The target is a response regulator receiver domain-containing protein from Pseudomonadaceae.

Target sequence: MKKVLLIDDDDDILIEVQEVISGLGFACYCAASVDAAIGEVKMHPDLDLIISDLRLPDQSGLRLLQLLAAENTSARSIPVIITSGHADRDDVVNLFRNGAVDFLPKPIHYEHLVALLGKMFPTHQMT

Starting nanobody, numbered sequentially along the chain: QVQLVESGGGLVQAGGSLRLSCAASGFTFSDWAMHWYRQAPGKEREWVAAINAGGDATHYADSVKGRFTISRDNAKNTVYLQMNSLKPEDTAVYYCNVLVIDEDGSVEDYWGQGTQVTVSA

All structures and binding effects here are model predictions, and experiments might show something different.

When introduced into the starting nanobody, p.Ala33Pro + p.Asp102Glu + p.Gly105Tyr improved predicted binding. In CDR3, Gly105 had made no lasting contact, whereas Tyr105 hydrogen-bonded to the backbone of target Ser84 and lay against target Gly85, His86, Phe103 and Pro105. Binder Glu102 gained a backbone hydrogen bond to target Arg89, and Pro33 in CDR1 kept alanine's contacts with target Phe96 and Val101. The added aromatic surface plausibly helped, although this mutant alone could not apportion the credit. It became the best design so far.

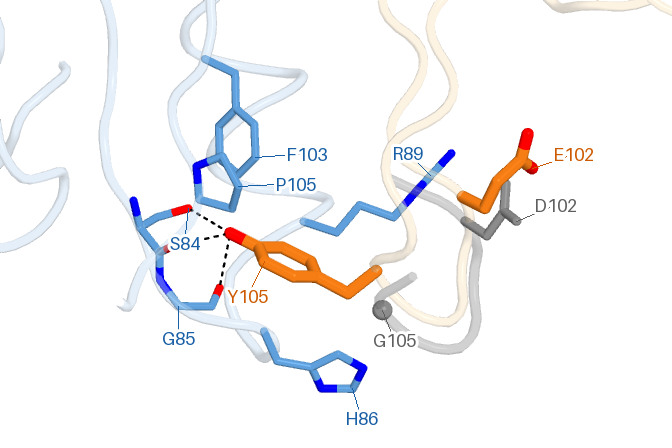
Binder p.Gly105Tyr and p.Asp102Glu beside target Ser84, His86, Arg89 and Phe103, with old side chains gray, new ones orange and target residues blue. Dashes in these pictures mark polar contacts in a single prediction; the description keeps to bonds found in a majority of the models.

For p.Leu99Arg + p.Ile101Glu + p.Tyr105His, the predicted binding outlook was strongly negative, and the nanobody could not be placed reliably. All three original CDR3 residues had touched target Phe103, and binder Ile101 had also met target Arg89 and Val92. A carboxylate at 101 may have been costly among these largely nonpolar contacts, but the substitutions could not be separated. None was kept.

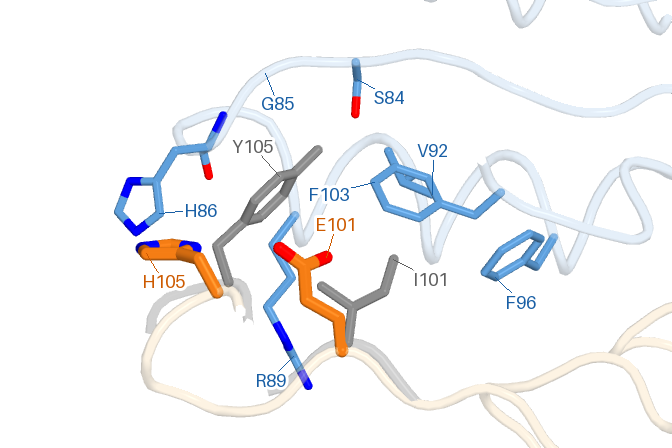
Binder p.Tyr105His and p.Ile101Glu laid onto the earlier design's pose, near target His86, Arg89, Val92 and Phe103.

In CDR1, p.Ser30Asp was predicted to be about neutral for binding. Serine had made no stable contact, and aspartate only grazed target Arg97, apparently too remote for the opposite charges to matter. A few hydrogen bonds shifted elsewhere, and Ser30 stayed.

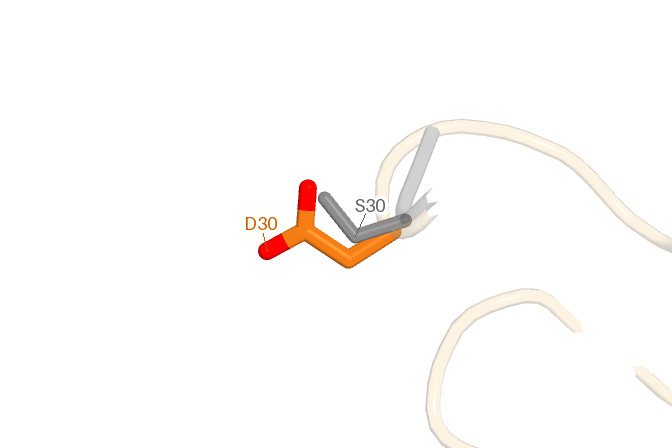
Binder p.Ser30Asp, with no target residue close enough to be drawn.

Introduced into the best design so far, the reversion p.Pro33Ala impaired predicted binding. Either residue touched target Phe96 and Val101, but with alanine, binder Asn52 and Tyr105 lost their hydrogen bonds to the backbones of target Phe96 and Ser84, respectively. Proline restricts the backbone and may have steadied the binding surface. This comparison showed a contribution from Pro33 itself, and it was retained.

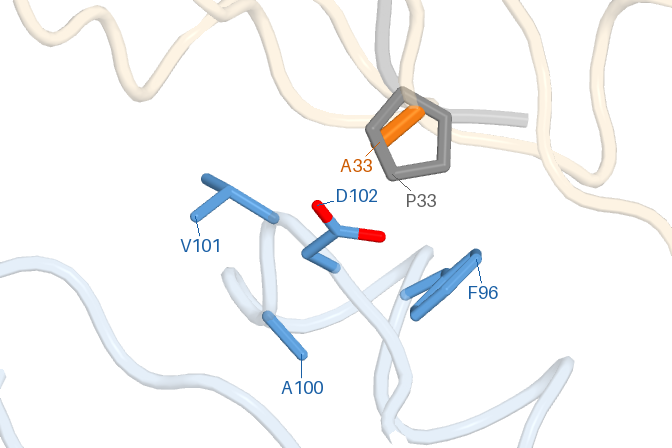
Binder p.Pro33Ala beside target Phe96, Ala100, Val101 and Asp102.

The computed outlook for p.Ala50Ser was very poor, with no dependable binding mode. Ala50 in CDR2 had rested its methyl group against Val101 on a target strand. Serine adds only a hydroxyl, but burying one without a hydrogen-bond partner is expensive, which could explain so large an effect. Alanine remained.

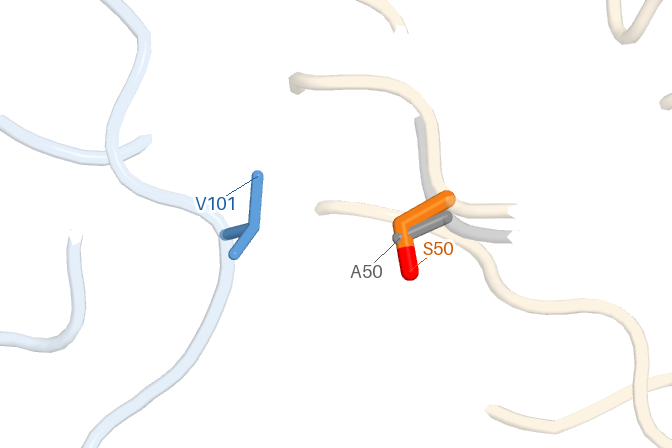
Binder p.Ala50Ser facing target Val101.

In CDR3, p.Ile101Val was unfavorable for predicted binding. Valine preserved the backbone hydrogen bond to target Arg89 and the contact with target Phe103, but no longer nestled against Arg89 and Val92 on the target helix. One carbon shorter, it probably underfilled the space between helix and strand, and it was not adopted.

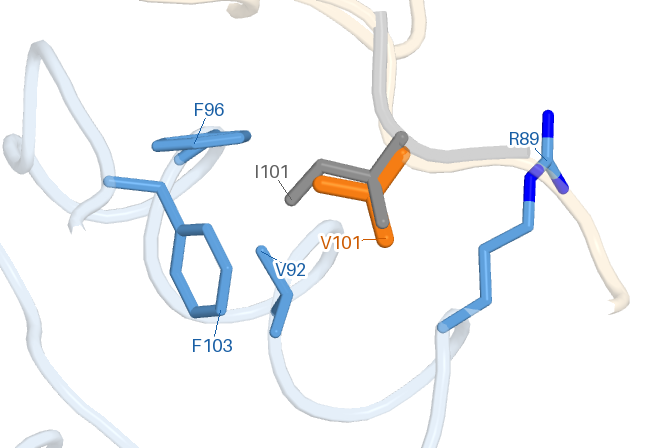
Binder p.Ile101Val among target Arg89, Val92, Phe96 and Phe103.

Placed in CDR2, p.Gly54Trp weakened modelled binding. Glycine had only brushed target Phe96 and Arg97, while tryptophan leaned on Arg97, and binder Asp56 and His59 gained hydrogen bonds to target Arg76 and Ser77. However, binder Tyr105 lost its bond to target Ser84 and its contact with target Phe103. The bulk may have shifted the nanobody at CDR3's expense, so Gly54 stayed.

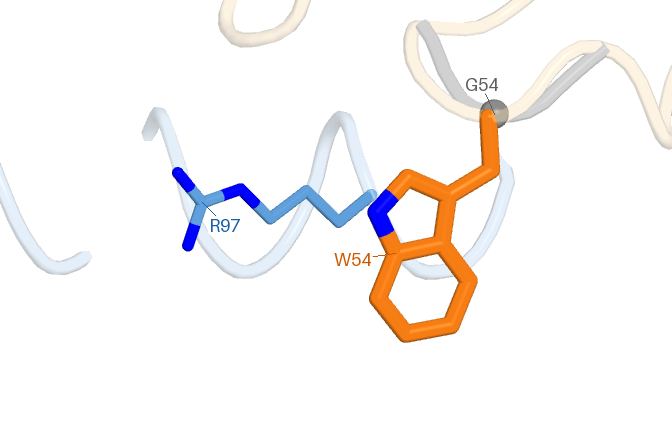
Binder p.Gly54Trp next to target Arg97.

For p.Asp31Ser + p.Asn97Gly + p.Ile101Ser, the binding forecast was sharply negative, and no trustworthy complex emerged. Binder Asp31 had touched target Val93 and formed a salt bridge with target Arg97, while binder Asn97 had made no consistent contact. The serines removed both that charge and the hydrophobic bulk of binder Ile101, and either loss could have mattered. The mutant was set aside.

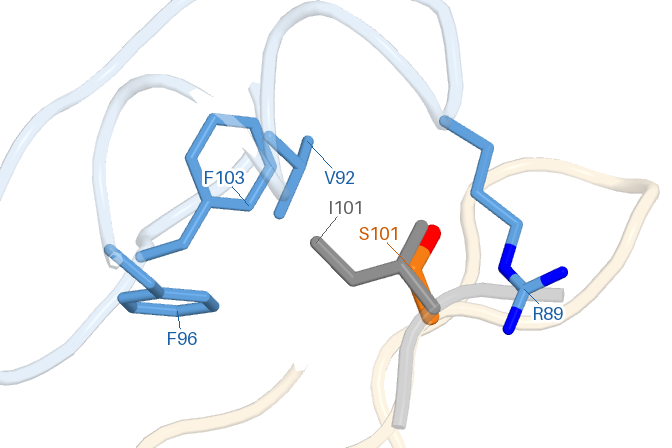
Binder p.Ile101Ser near target Arg89, Val92, Phe96 and Phe103.

The combination p.Gly54Met + p.Glu103Asp + p.Tyr105Pro was computed to be highly unfavorable for binding. Binder Met54 reached target Arg97, but Asp103 gave up glutamate's faint contacts with target His86 and Arg89. Proline at binder position 105 kept none of tyrosine's interactions, including the bond to target Ser84. Losing that patch was a likely cause, though not an isolated one, and nothing was carried forward.

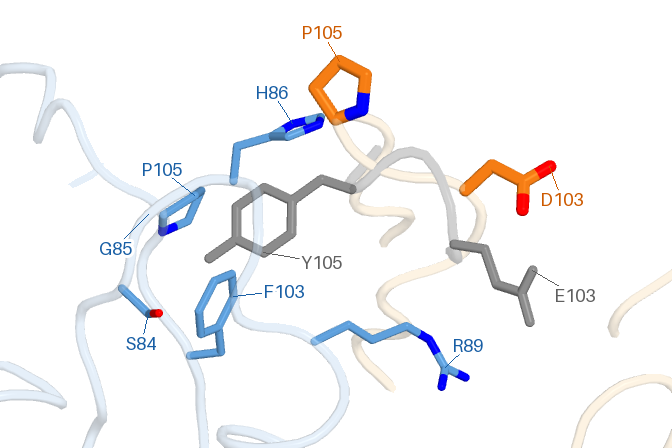
Binder p.Tyr105Pro and p.Glu103Asp near target Ser84, His86, Arg89, Phe103 and Pro105.

Introduced alone, p.Asp31Gly severely impaired predicted binding, leaving the nanobody's placement uncertain. Glycine could supply neither the salt bridge to target Arg97 nor side-chain contact with target Val93, and it may also have loosened CDR1. Together with the earlier serine mutant, this suggested a need for the acidic side chain. Asp31 was kept.

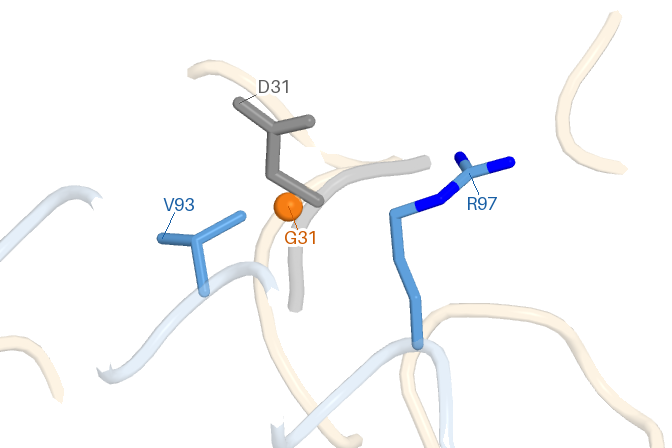
Binder p.Asp31Gly beside target Val93 and Arg97.

The predicted outlook for p.Asn52Lys + p.Leu99Ile + p.Tyr105Phe was also strongly negative, without a credible docked structure. Asn52 in CDR2 had hydrogen-bonded to the backbones of target Phe96 and Arg97, a geometry that the longer lysine would struggle to copy. Binder Phe105 lacked the hydroxyl that had probably bonded to target Ser84, and Ile99 altered the shape presented to target Phe103. No single cause could be assigned, and all three were dropped.

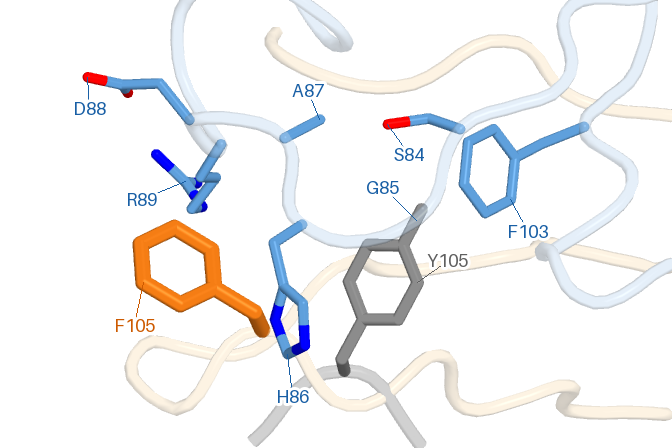
Binder p.Tyr105Phe near target Ser84, Gly85, His86, Arg89 and Phe103.

By itself, p.Ile101Leu was very unfavorable for predicted binding, and the model found no convincing way to seat the nanobody. Leucine matches isoleucine in size and hydrophobicity but branches farther from the backbone. The space bounded by target Arg89, Val92 and Phe103 therefore seemed to select for shape, and Ile101 remained.

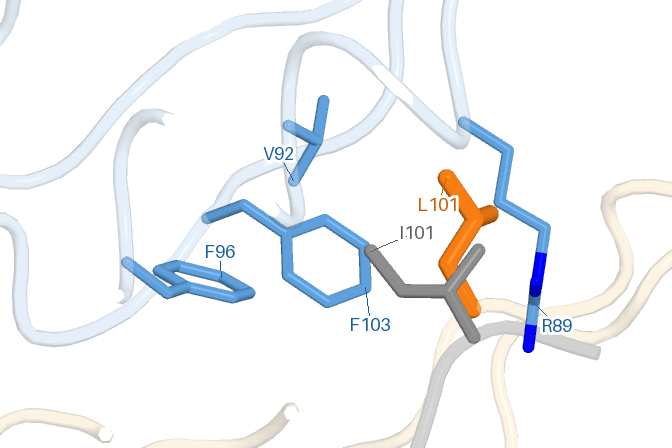
Binder p.Ile101Leu among target Arg89, Val92, Phe96 and Phe103.

When introduced into CDR2, p.His59Tyr had essentially no effect on predicted binding. Both rings covered target Ser77, Ile78, Pro79 and Val101. Tyrosine exchanged a hydrogen bond to target Ser77 for one to the backbone of target Gly99, while binder Asn52 lost its bond to target Phe96. The gains and losses apparently balanced, and His59 was left in place.

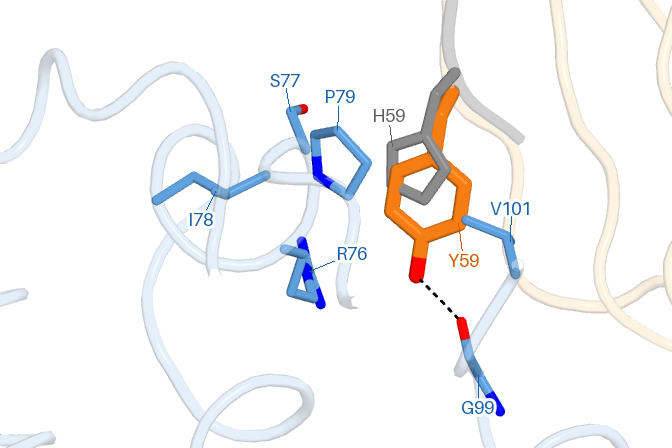
Binder p.His59Tyr beside target Ser77, Ile78, Pro79, Gly99 and Val101.

For p.Trp32His, the computed binding outlook was positive. Trp32 in CDR1 had pressed against target Arg89, Val93 and Phe96, whereas histidine only skimmed Phe96. The direct contacts thus did not explain the gain, but binder Ile101 now reached target Phe96, suggesting that the smaller ring had made room for CDR3. This mutant became the best design so far.

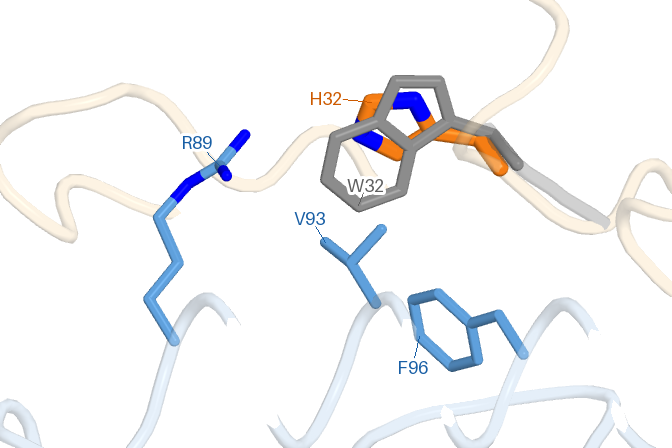
Binder p.Trp32His near target Arg89, Val93 and Phe96.

On this new background, p.Ile101Val was again unfavorable for modelled binding. Valine held the backbone hydrogen bond to target Arg89 and touched target Phe96, but lost isoleucine's packing with target Arg89, Val92 and Phe103. A new contact between binder Val107 and target Pro105 evidently did not compensate, and isoleucine was retained.

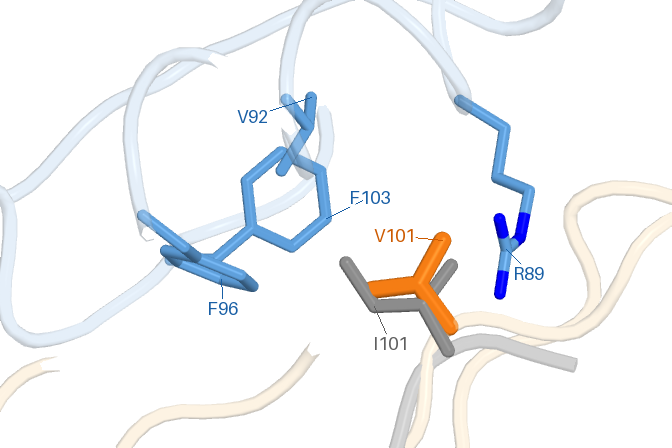
Binder p.Ile101Val on the His32 background, among target Arg89, Val92, Phe96 and Phe103.

Introduced into CDR3, p.Leu99Lys improved predicted binding. Leucine had touched target Phe103, while lysine lay along the neighboring target Asp102 and formed a salt bridge with it. Binder Val107 also gained contact with target Pro105, although binder Glu102 lost its bond to target Arg89 and binder Asp109 its salt bridge to target Lys119. The new charge pair probably outweighed these losses, and the earlier arginine at 99 had never been tested apart from other substitutions. Lys99 was carried forward.

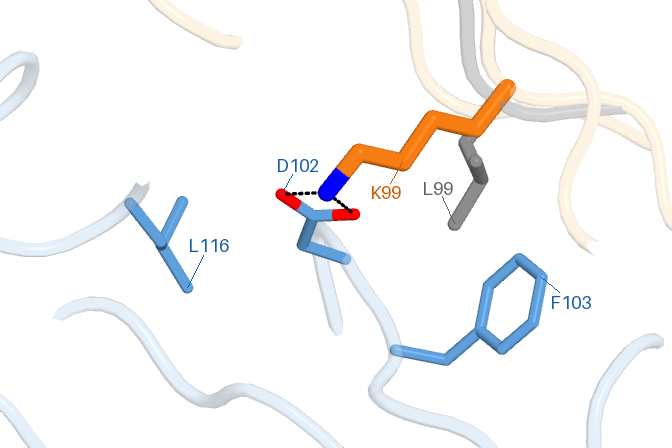
Binder p.Leu99Lys near target Asp102, Phe103 and Leu116.

The best design overall carried p.Trp32His + p.Ala33Pro + p.Leu99Lys + p.Asp102Glu + p.Gly105Tyr. Its predicted binding was far better than that of the starting nanobody, and its interface was modelled with confidence.

Final sequence: QVQLVESGGGLVQAGGSLRLSCAASGFTFSDHPMHWYRQAPGKEREWVAAINAGGDATHYADSVKGRFTISRDNAKNTVYLQMNSLKPEDTAVYYCNVKVIEEDYSVEDYWGQGTQVTVSA

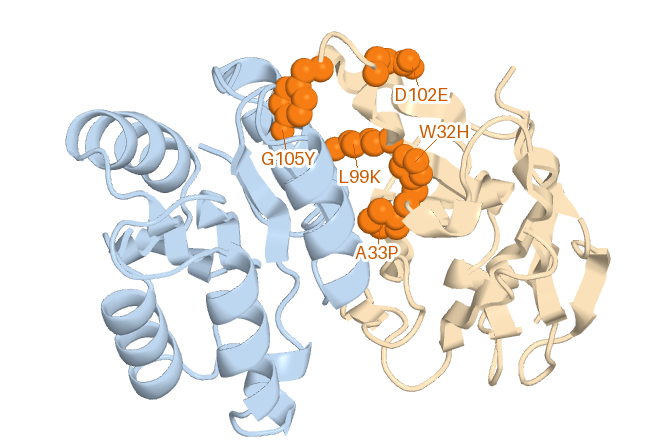
The whole final complex, with the target pale blue, the binder pale orange and side chains that differ from the start as orange spheres.

The predictions favored a closely fitted nonpolar center against target Val92, Phe96, Val101 and Phe103, supplied by binder Ile101, Pro33 and Ala50. Beside it they favored complementary charges, with binder Asp31 facing target Arg97 and binder Lys99 facing target Asp102. Binder Asn52 and Tyr105 hydrogen-bonded to the target backbone at Phe96 and Arg97 and at Ser84, respectively, although neither was replaced on its own. Contacts from binder His35 to target Val101 and from framework Trp47 to target Lys119 were present in both the starting and final designs but went untested.

The models preferred histidine to tryptophan at binder position 32, and accepted either histidine or tyrosine at 59 and serine or aspartate at 30. They argued against shortening or rebranching Ile101, adding a hydroxyl at 50, stripping the side chain from 31, reverting Pro33 or placing a bulky residue at 54. On this target, predicted binding followed shape and well-placed charge more closely than side-chain size.